Researcher: The target is an RloB-like protein from Streptosporangium canum: MRQVQEITESSKGDHLSVVREAVSRVSNEYDAVWCVLDTELDETLTAAMLREARRGPVEIGLSTPCFEFWLILHHVDCARPFQSAEDAKRKLREIVPSWSESNTRFADFADGIDAACRRAQKLSPDSGEPLKNPSTGVRQLVARLQSGSEAR

The starting minibinder has 72 residues: KKKIKIEIFSRAFLALILSLIKALKNNLSKEDYEIEIKEKENSIEVLIKIKGRKILIFFKFKKKKGELIIKK

Folding the sequences together gives this model.
């Protein structure tokens, strides 16, 4: 019961457990199953998430370094590389001084979604490079919801 | 079923969901969609029903990467 090696992968396990759960939910009940996740600038984790998502298939909207980059694009162009997810969160706090992870208001972003989509597409036109720093594929989820399921 | 104020877990997630709702409302009437949200231990599950279509979405909100790694 004192085995050391079974504890070492909890952070990667968290991301992958979300993808695995999504894969387990793929069924005729749903027209699509999506995950929205951060790459954290982690190449090994990102490759593992993409590989697991293919088993569903599960659609995946990855943001590099993190989802807060998608939120930044609601307000400004931004193409500078981030050193970490926390670096992106600091940038967002500078742009929206009242923002925090526990205080995210719809009104602060509601008018920026079209601009965010355009900015995201400009940085990564087909979302084929999920580790490009920075980038976000959340635009594709938005497009899926707006147009319905054109993939049929 | 459970109407969740997601104030506690992820405001960024809430902003995403509400932005998606606004985008949908620009193209759909209120009667054309329904949203269900469930809090999970490591994620938030959102089911969006649009004109009879069901899209299930899992969002990861990271409280803190590596916060409880037991090292030995």
């Amino acid at each position: 019961m004192r085995q050391v090696q079974e504890i070492t992968e909890s952070s990667k396990g968290d991301h992958l457990s979300v993808v695995r759960e999504a894969v387990s939910r793929v069924s005729n009940e749903y027209d699509a199953v999506w995950c929205v996740l951060d790459t954290e600038l982690d190449e090994t984790l990102t490759a593992a998430m993409l590989r697991e998502a293919r088993r569903g298939p599960v659609e995946i909207g990855l943001s590099t370094p993190c989802f807060e980059f998608w939120l930044i694009l609601h307000h400004v162009d931004c193409a500078r590389p981030f050193q970490s997810a926390e670096d992106a969160k600091r940038k967002l706090r500078e742009i929206v001084p009242s923002w925090s992870e526990s205080n995210t208001r719809f009104a602060d972003f509601a008018d920026g979604i079209d601009a965010a989509c355009r900015r995201a597409q400009k940085l990564s036109p087909d979302s084929g490079e999920p580790l490009k720093n920075p980038s976000t594929g959340v635009r594709q989820l938005v497009a899926r919801l707006q147009s319905g399921s054109e993939a049929r | 079923k459970k109407k969740i104020k997601i104030e506690i877990f992820s405001r960024a997630f809430l902003a995403l969901i509400l932005s998606l709702i606004k985008a949908l409302k620009n193209n759909l009437s209120k009667e054309d969609y329904e949203i269900e949200i469930k809090e999970k231990e490591n994620s938030i599950e959102v089911l969006i029903k649009i004109k009879g279509r069901k899209i299930l979405i899992f969002f990861k909100f990271k409280k803190k990467k590596g916060e409880l790694i037991i090292k030995k």

Where do they meet?

Modeller: The binder's third strand pairs with the target's strand around Trp34 and Val36, while its helix lies against target Phe106 and Leu145. All structures and outcomes here are computed predictions, not measurements.

Researcher: What does Leu18→Lys/Ser19→Glu/Leu28→Trp/Lys64→Ala do?

Modeller: It ranks higher and becomes the incumbent. Where serine only grazed the target, Glu19 hydrogen-bonds to target Trp70 and His74. Trp28 adds a hydrogen bond to the target's Leu145 backbone, Lys18 keeps leucine's contact with target Phe106, and position 64 stays clear. The new bonds probably help, though the pose also shifts.

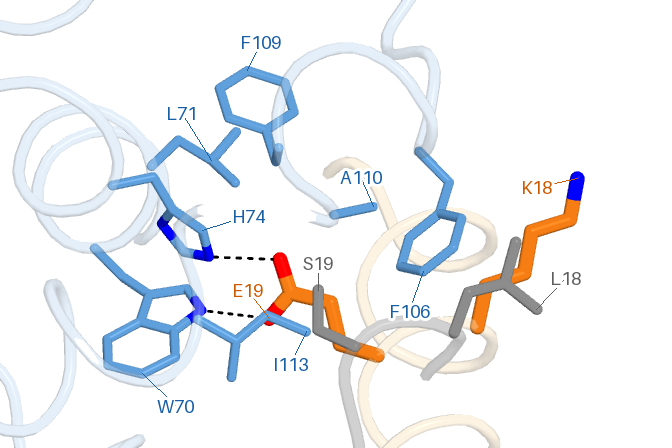
Ser19→Glu and Leu18→Lys near target Trp70, His74 and Phe106, with old side chains gray, new ones orange and target residues blue. Dashes in these pictures mark polar contacts in a single prediction; the discussion ignores those that don't recur across predictions.

Researcher: And Arg11→Ser/Ala12→Leu/Lys60→Pro?

Modeller: The modelled interaction gets stronger, so these carry forward. Unlike arginine, Ser11 hydrogen-bonds to the target backbone from Glu101 to Thr104, perhaps because a small hydroxyl fits close to that loop. Leu12 adds target Thr104 to alanine's Phe67 contact. Pro60 gives up lysine's contacts except target Leu37.

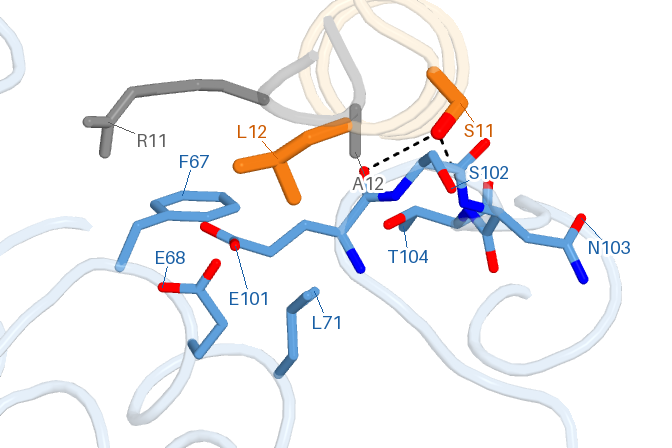
Arg11→Ser and Ala12→Leu near target Phe67 and Glu101 to Thr104, with the old binder laid onto the new pose.

Researcher: Glu19→Gln/Ile35→Val/Phe58→Leu/Lys65→Asn?

Modeller: It ranks lower, and the incumbent stays. In the pairing strand, Leu58 keeps the backbone bonds but loses the ring's contacts with target Arg25 and Val33, a plausible cost. Gln19 retains both hydrogen-bond partners, and positions 35 and 65 are off the interface.

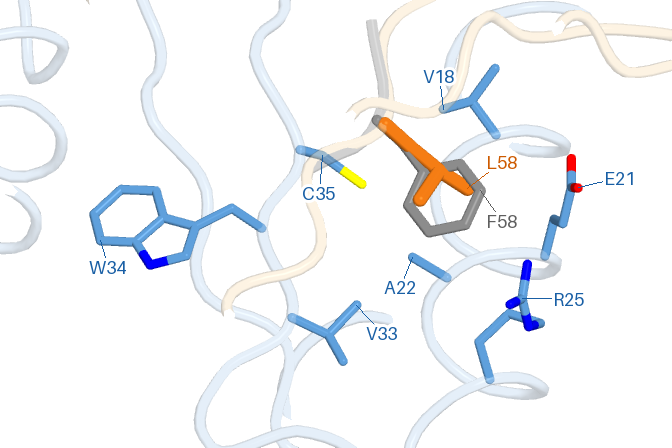
Phe58→Leu among target Glu21, Ala22, Arg25 and Val33.

Researcher: How about Leu12→Met/Asn42→Phe?

Modeller: The ranking holds level, so neither is kept. Met12 additionally reaches target Glu68, and Phe42, in a loop, settles against target Asp14 and Ser17. Hydrophobic contact with such polar residues may be worth little.

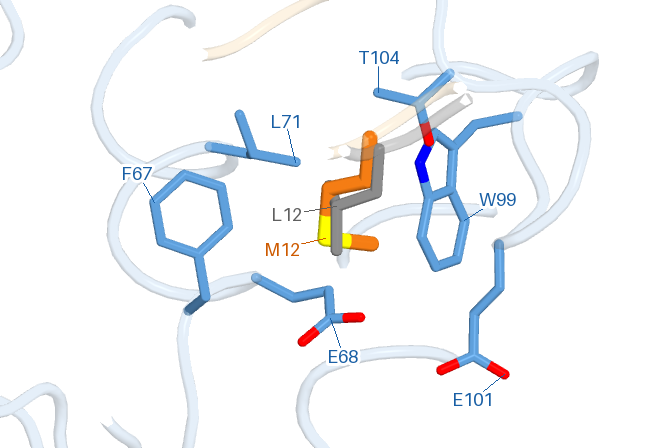
Leu12→Met beside target Phe67, Glu68 and Thr104.

Researcher: Lys22→Phe/Ile57→Phe/Ile69→Phe?

Modeller: That is predicted to impair binding severely. Lys22 lay along target Phe106, Ala110 and Ile113, whereas phenylalanine just brushes Phe106. Phe57 keeps target Trp34 but loses Leu141, so a ring may fit poorly at that strand position. Position 69 makes no lasting contact.

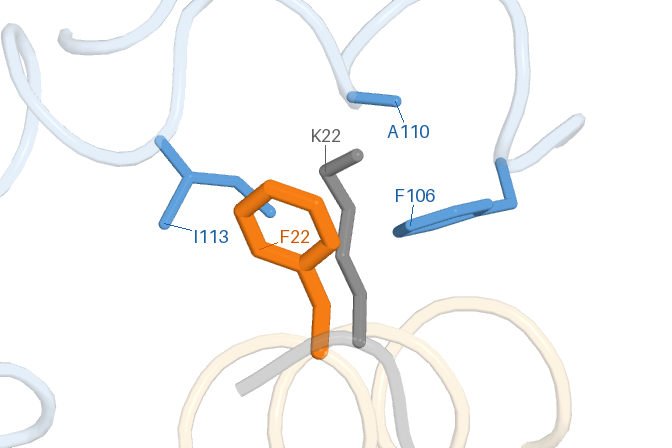
Lys22→Phe near target Phe106, Ala110 and Ile113.

Researcher: What about Glu19→Gln/Leu56→Phe?

Modeller: It ranks far worse. Gln19 still hydrogen-bonds to target Trp70 and His74, though it fits less snugly against the histidine, and Phe56 keeps leucine's partners, target Arg25, Tyr30 and Val33. Small contacts shift elsewhere, but nothing clearly explains so large a drop.

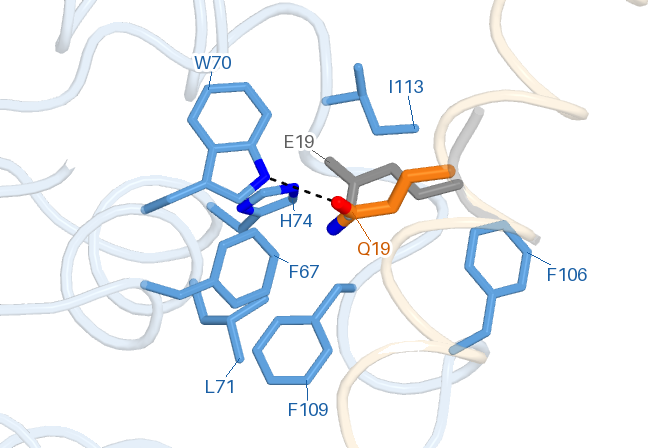
Glu19→Gln beside target Trp70 and His74.

Researcher: Glu19→His/Glu45→Tyr/Arg53→Leu/Ile57→Met?

Modeller: The modelled interaction gets much weaker. His19 loses the hydrogen bond to target Trp70, Tyr45 the salt bridge to target Arg25, and Leu53 the bond to the target's Ser147 backbone. Met57 keeps isoleucine's partners. The polar losses may add up, but no single change can be blamed.

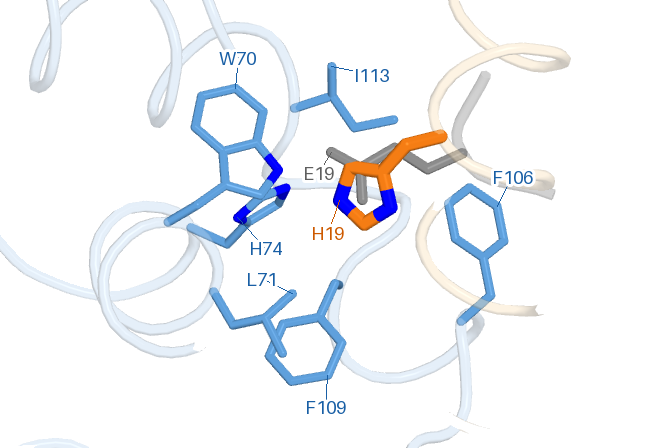
Glu19→His among target Trp70, His74 and Phe109.

Researcher: And Asn27→Tyr/Trp28→His?

Modeller: This pair ranks far lower. At the end of the binder's helix, Tyr27 loses asparagine's hydrogen bond to target Gln146. His28 still bonds to the target's Leu145 backbone, but the smaller ring leaves target Gly148 and Ser149 uncovered. Either could loosen this end.

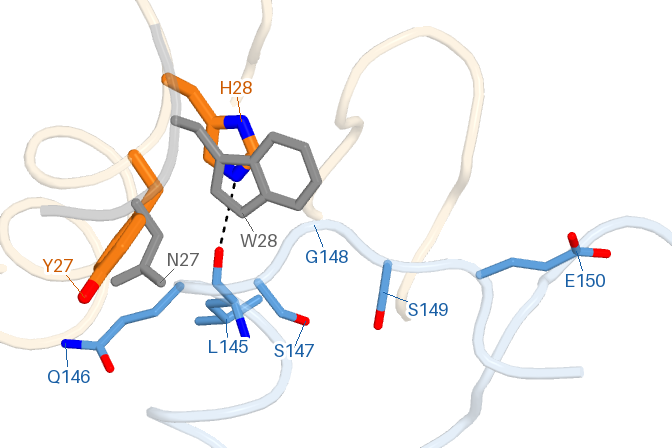
Trp28→His and Asn27→Tyr along target Leu145 to Ser149.

Researcher: Ala15→Leu/Ala23→Ile?

Modeller: It is predicted to improve binding and becomes the incumbent. Both helix positions grow: Leu15 adds target Leu71 and Phe109 to alanine's Thr104 and Phe106, while Ile23 trades target Gln146 for Ile113, Val142 and Leu145. They probably bury hydrophobic surface that the alanines could not reach.

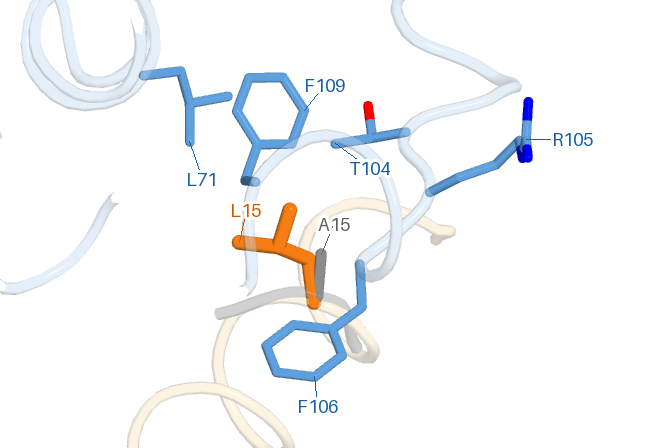
Ala15→Leu among target Leu71, Thr104, Phe106 and Phe109.

Researcher: Lys18→Leu/Lys40→Gly/Arg53→Lys/Pro60→Lys?

Modeller: It ranks about the same and is not kept. Leu18 still touches target Phe106. Gly40 drops a salt bridge to target Glu21, along with a possible repulsion from Arg25, and Lys53 loses the bond to target Ser147. Lys60 gains a salt bridge to target Asp14, so the effects may cancel.

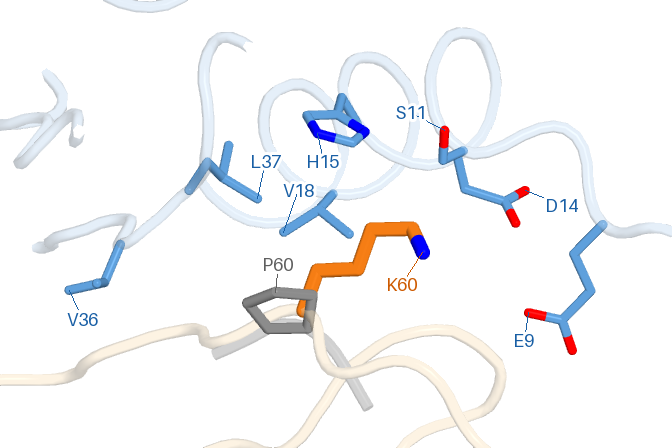
Pro60→Lys near target Asp14, His15, Val18 and Leu37.

Researcher: Lys22→Tyr/Phe59→Pro/Lys62→Pro?

Modeller: Predicted binding is essentially unchanged, leaving the incumbent in place. Tyr22 stays against target Phe106 and Ile113 but lacks lysine's bond to the Ala110 backbone and salt bridge to Asp111, suggesting those are dispensable. Pro59 only grazes target Val36, which phenylalanine rested on, and position 62 stays clear.

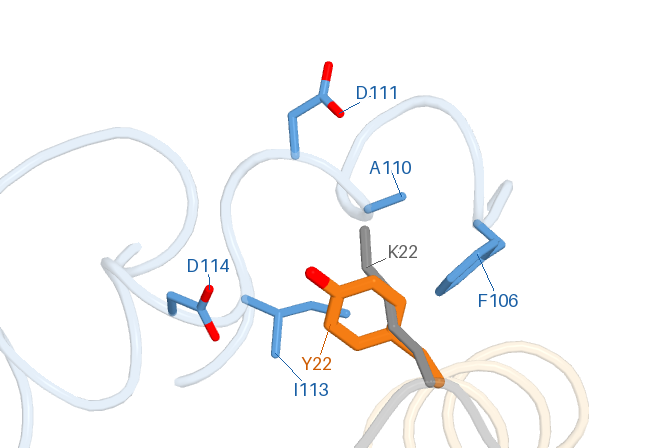
Lys22→Tyr near target Phe106, Asp111 and Ile113.

Researcher: What of Trp28→Tyr/Arg53→Lys/Phe59→Thr/Glu67→Pro?

Modeller: It ties, and none carries forward. Tyr28 hydrogen-bonds to the target backbone at Leu145, Gln146 and Gly148, apparently standing in for tryptophan. Lys53 trades the target Ser147 bond for a salt bridge to Asp31. Thr59 loosens from target Val36, and Pro67 loses only a faint contact.

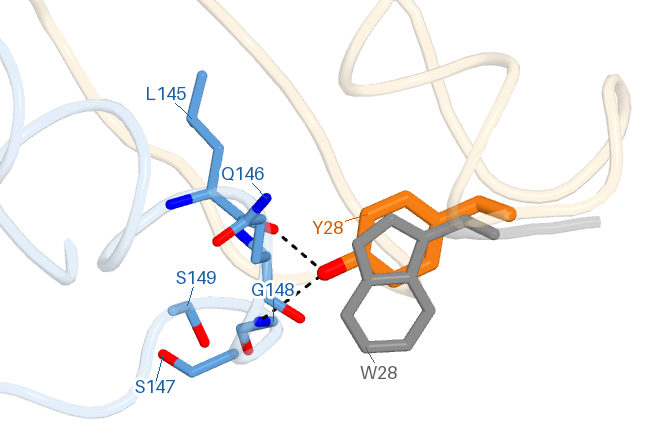
Trp28→Tyr along target Leu145 to Ser149.

Researcher: Lys1→Met/Arg53→Lys?

Modeller: The modelled interaction stays about as strong, so the incumbent remains. Position 1 is off the interface, making this nearly a test of Lys53 alone. It stays beside target Asp31 without arginine's bond to Ser147, which therefore seems to matter little.

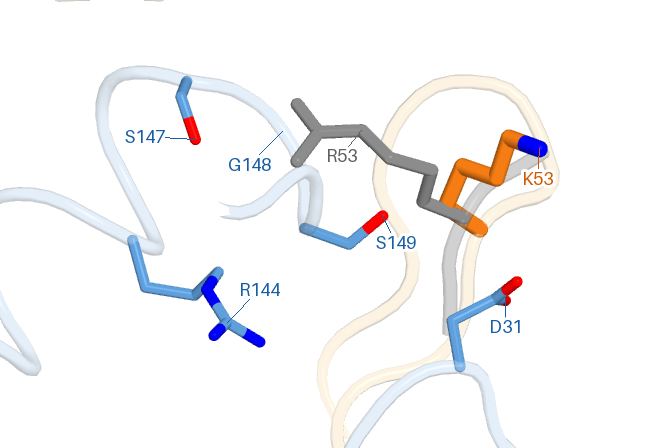
Arg53→Lys near target Asp31, Ser147 and Ser149.

Researcher: Lys22→Arg/Asn26→Glu/Phe59→Val/Leu68→Met?

Modeller: The ranking hardly moves, and the set is dropped. Of lysine's partners, Arg22 holds only target Phe106. Glu26 brings a like charge near target Asp114, Val59 slackens against target Val36, and position 68 stays clear. The contacts don't explain why these losses cost so little.

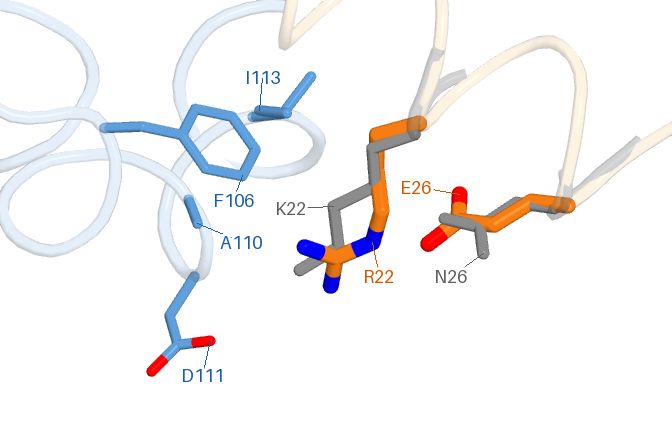
Lys22→Arg and Asn26→Glu near target Phe106, Asp111 and Ile113.

Researcher: And Leu15→Arg/Glu45→Gln/Leu47→Val?

Modeller: It ranks much worse. Arg15 gains a salt bridge to target Glu68 but abandons Phe106 and Phe109, and the binder's Ser11 loses part of its grip on the target loop. A charge probably suits this hydrophobic patch badly. Gln45 replaces the salt bridge with hydrogen bonds to target Glu21 and Arg25, while Val47 still meets target Tyr30.

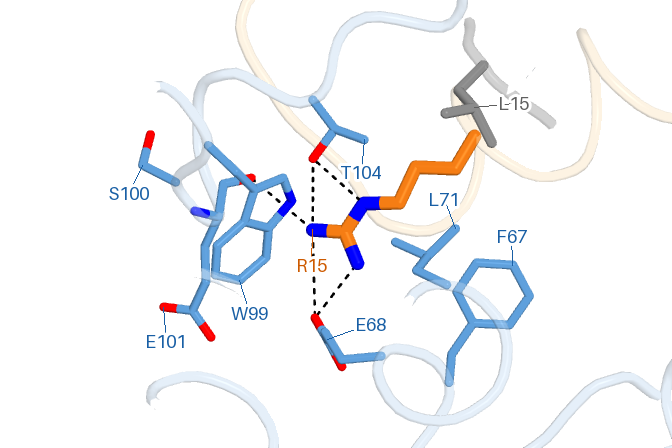
Leu15→Arg among target Phe67, Glu68, Leu71 and Thr104.

Researcher: Glu19→Met/Lys22→Arg/Ile48→Val?

Modeller: It ranks alongside the incumbent without replacing it. Met19 lies against target Trp70, His74 and Ile113 with no hydrogen bonds, so nonpolar contact may substitute for glutamate's bonding. Arg22 loses the salt bridge to target Asp111, and Val48 keeps target Leu145.

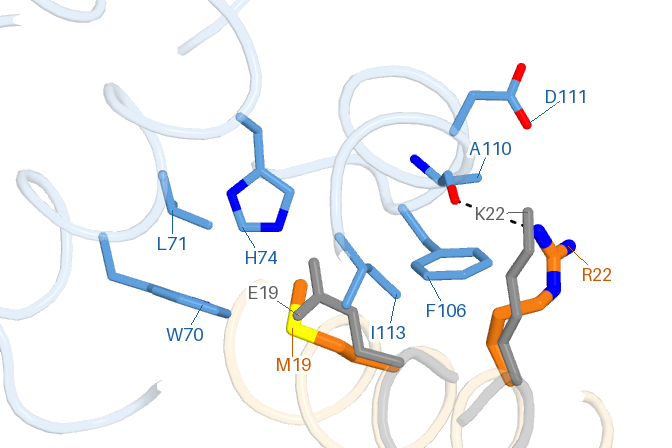
Glu19→Met and Lys22→Arg near target Trp70, His74, Ala110 and Ile113.

Researcher: Leu15→Phe/Lys40→Leu/Glu45→Asp/Leu56→Glu?

Modeller: This is predicted to impair binding. Phe15 keeps leucine's partners and adds target Phe67. Leu40 loses the salt bridge to target Glu21, while Asp45 retains the one to Arg25. Glu56 also pairs with that arginine but loses target Val33, and charge at this partly hydrophobic spot may be costly.

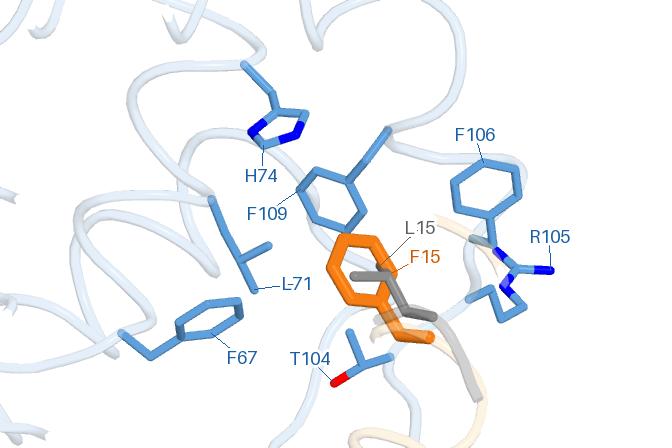
Leu15→Phe among target Phe67, Leu71, Phe106 and Phe109.

Researcher: Ser43→His/Ile57→Val/Glu67→Arg?

Modeller: The rank is about even, and the incumbent stands. Val57 preserves the contacts with target Trp34 and Leu141, consistent with a branched side chain suiting this strand. His43 meets target Val18 as serine did, and Arg67 loses only a glancing contact.

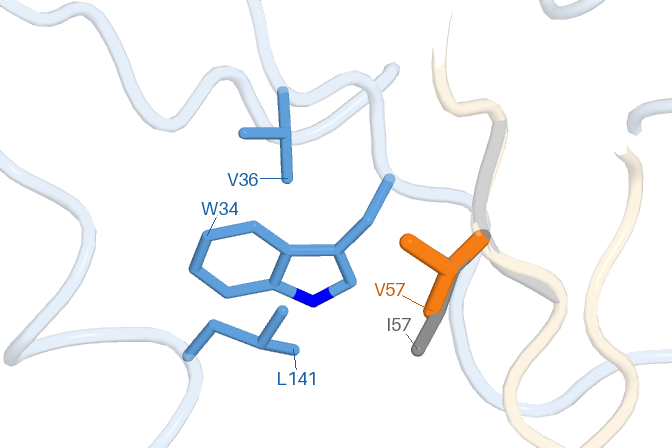
Ile57→Val near target Trp34, Val36 and Leu141.

Researcher: Which design ranks highest overall?

Modeller: The one from round nine, which also carries the changes of rounds one and two. It ranks far above the start, with a confident predicted interface: KKKIKIEIFSSLFLLLIKELIKILKNNWSKEDYEIEIKEKENSIEVLIKIKGRKILIFFPFKKAKGELIIKK

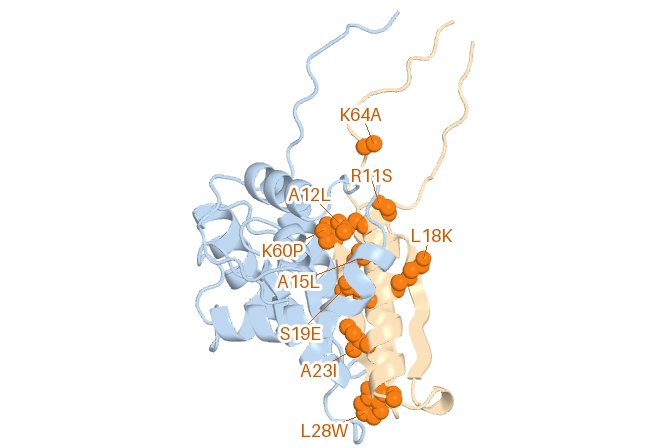
The final complex, with the target pale blue, the binder pale orange and side chains differing from the start as orange spheres.

Researcher: What does this target want from a binder?

Modeller: The predictions favor a strand paired with target Asp31 to Val36, carrying Leu56, isoleucine or valine at 57, and Phe58. On the binder's helix, they favor Leu15 and Ile23 against hydrophobic surface, a small Ser11 bonding to the target loop with Leu12 beside it, and glutamate or methionine at 19. Asn27 followed by tryptophan or tyrosine suits the region around target Leu145 to Ser149.

Binder positions 53 and 59 are tolerant, and 22 accepts lysine, arginine or tyrosine. Since changes came in groups, the warnings are tentative: avoid charge at 15 or 56, phenylalanine at 22, 56 or 57, a smaller residue at 58, glutamine or histidine at 19, replacing Glu45, and combining Tyr27 with His28.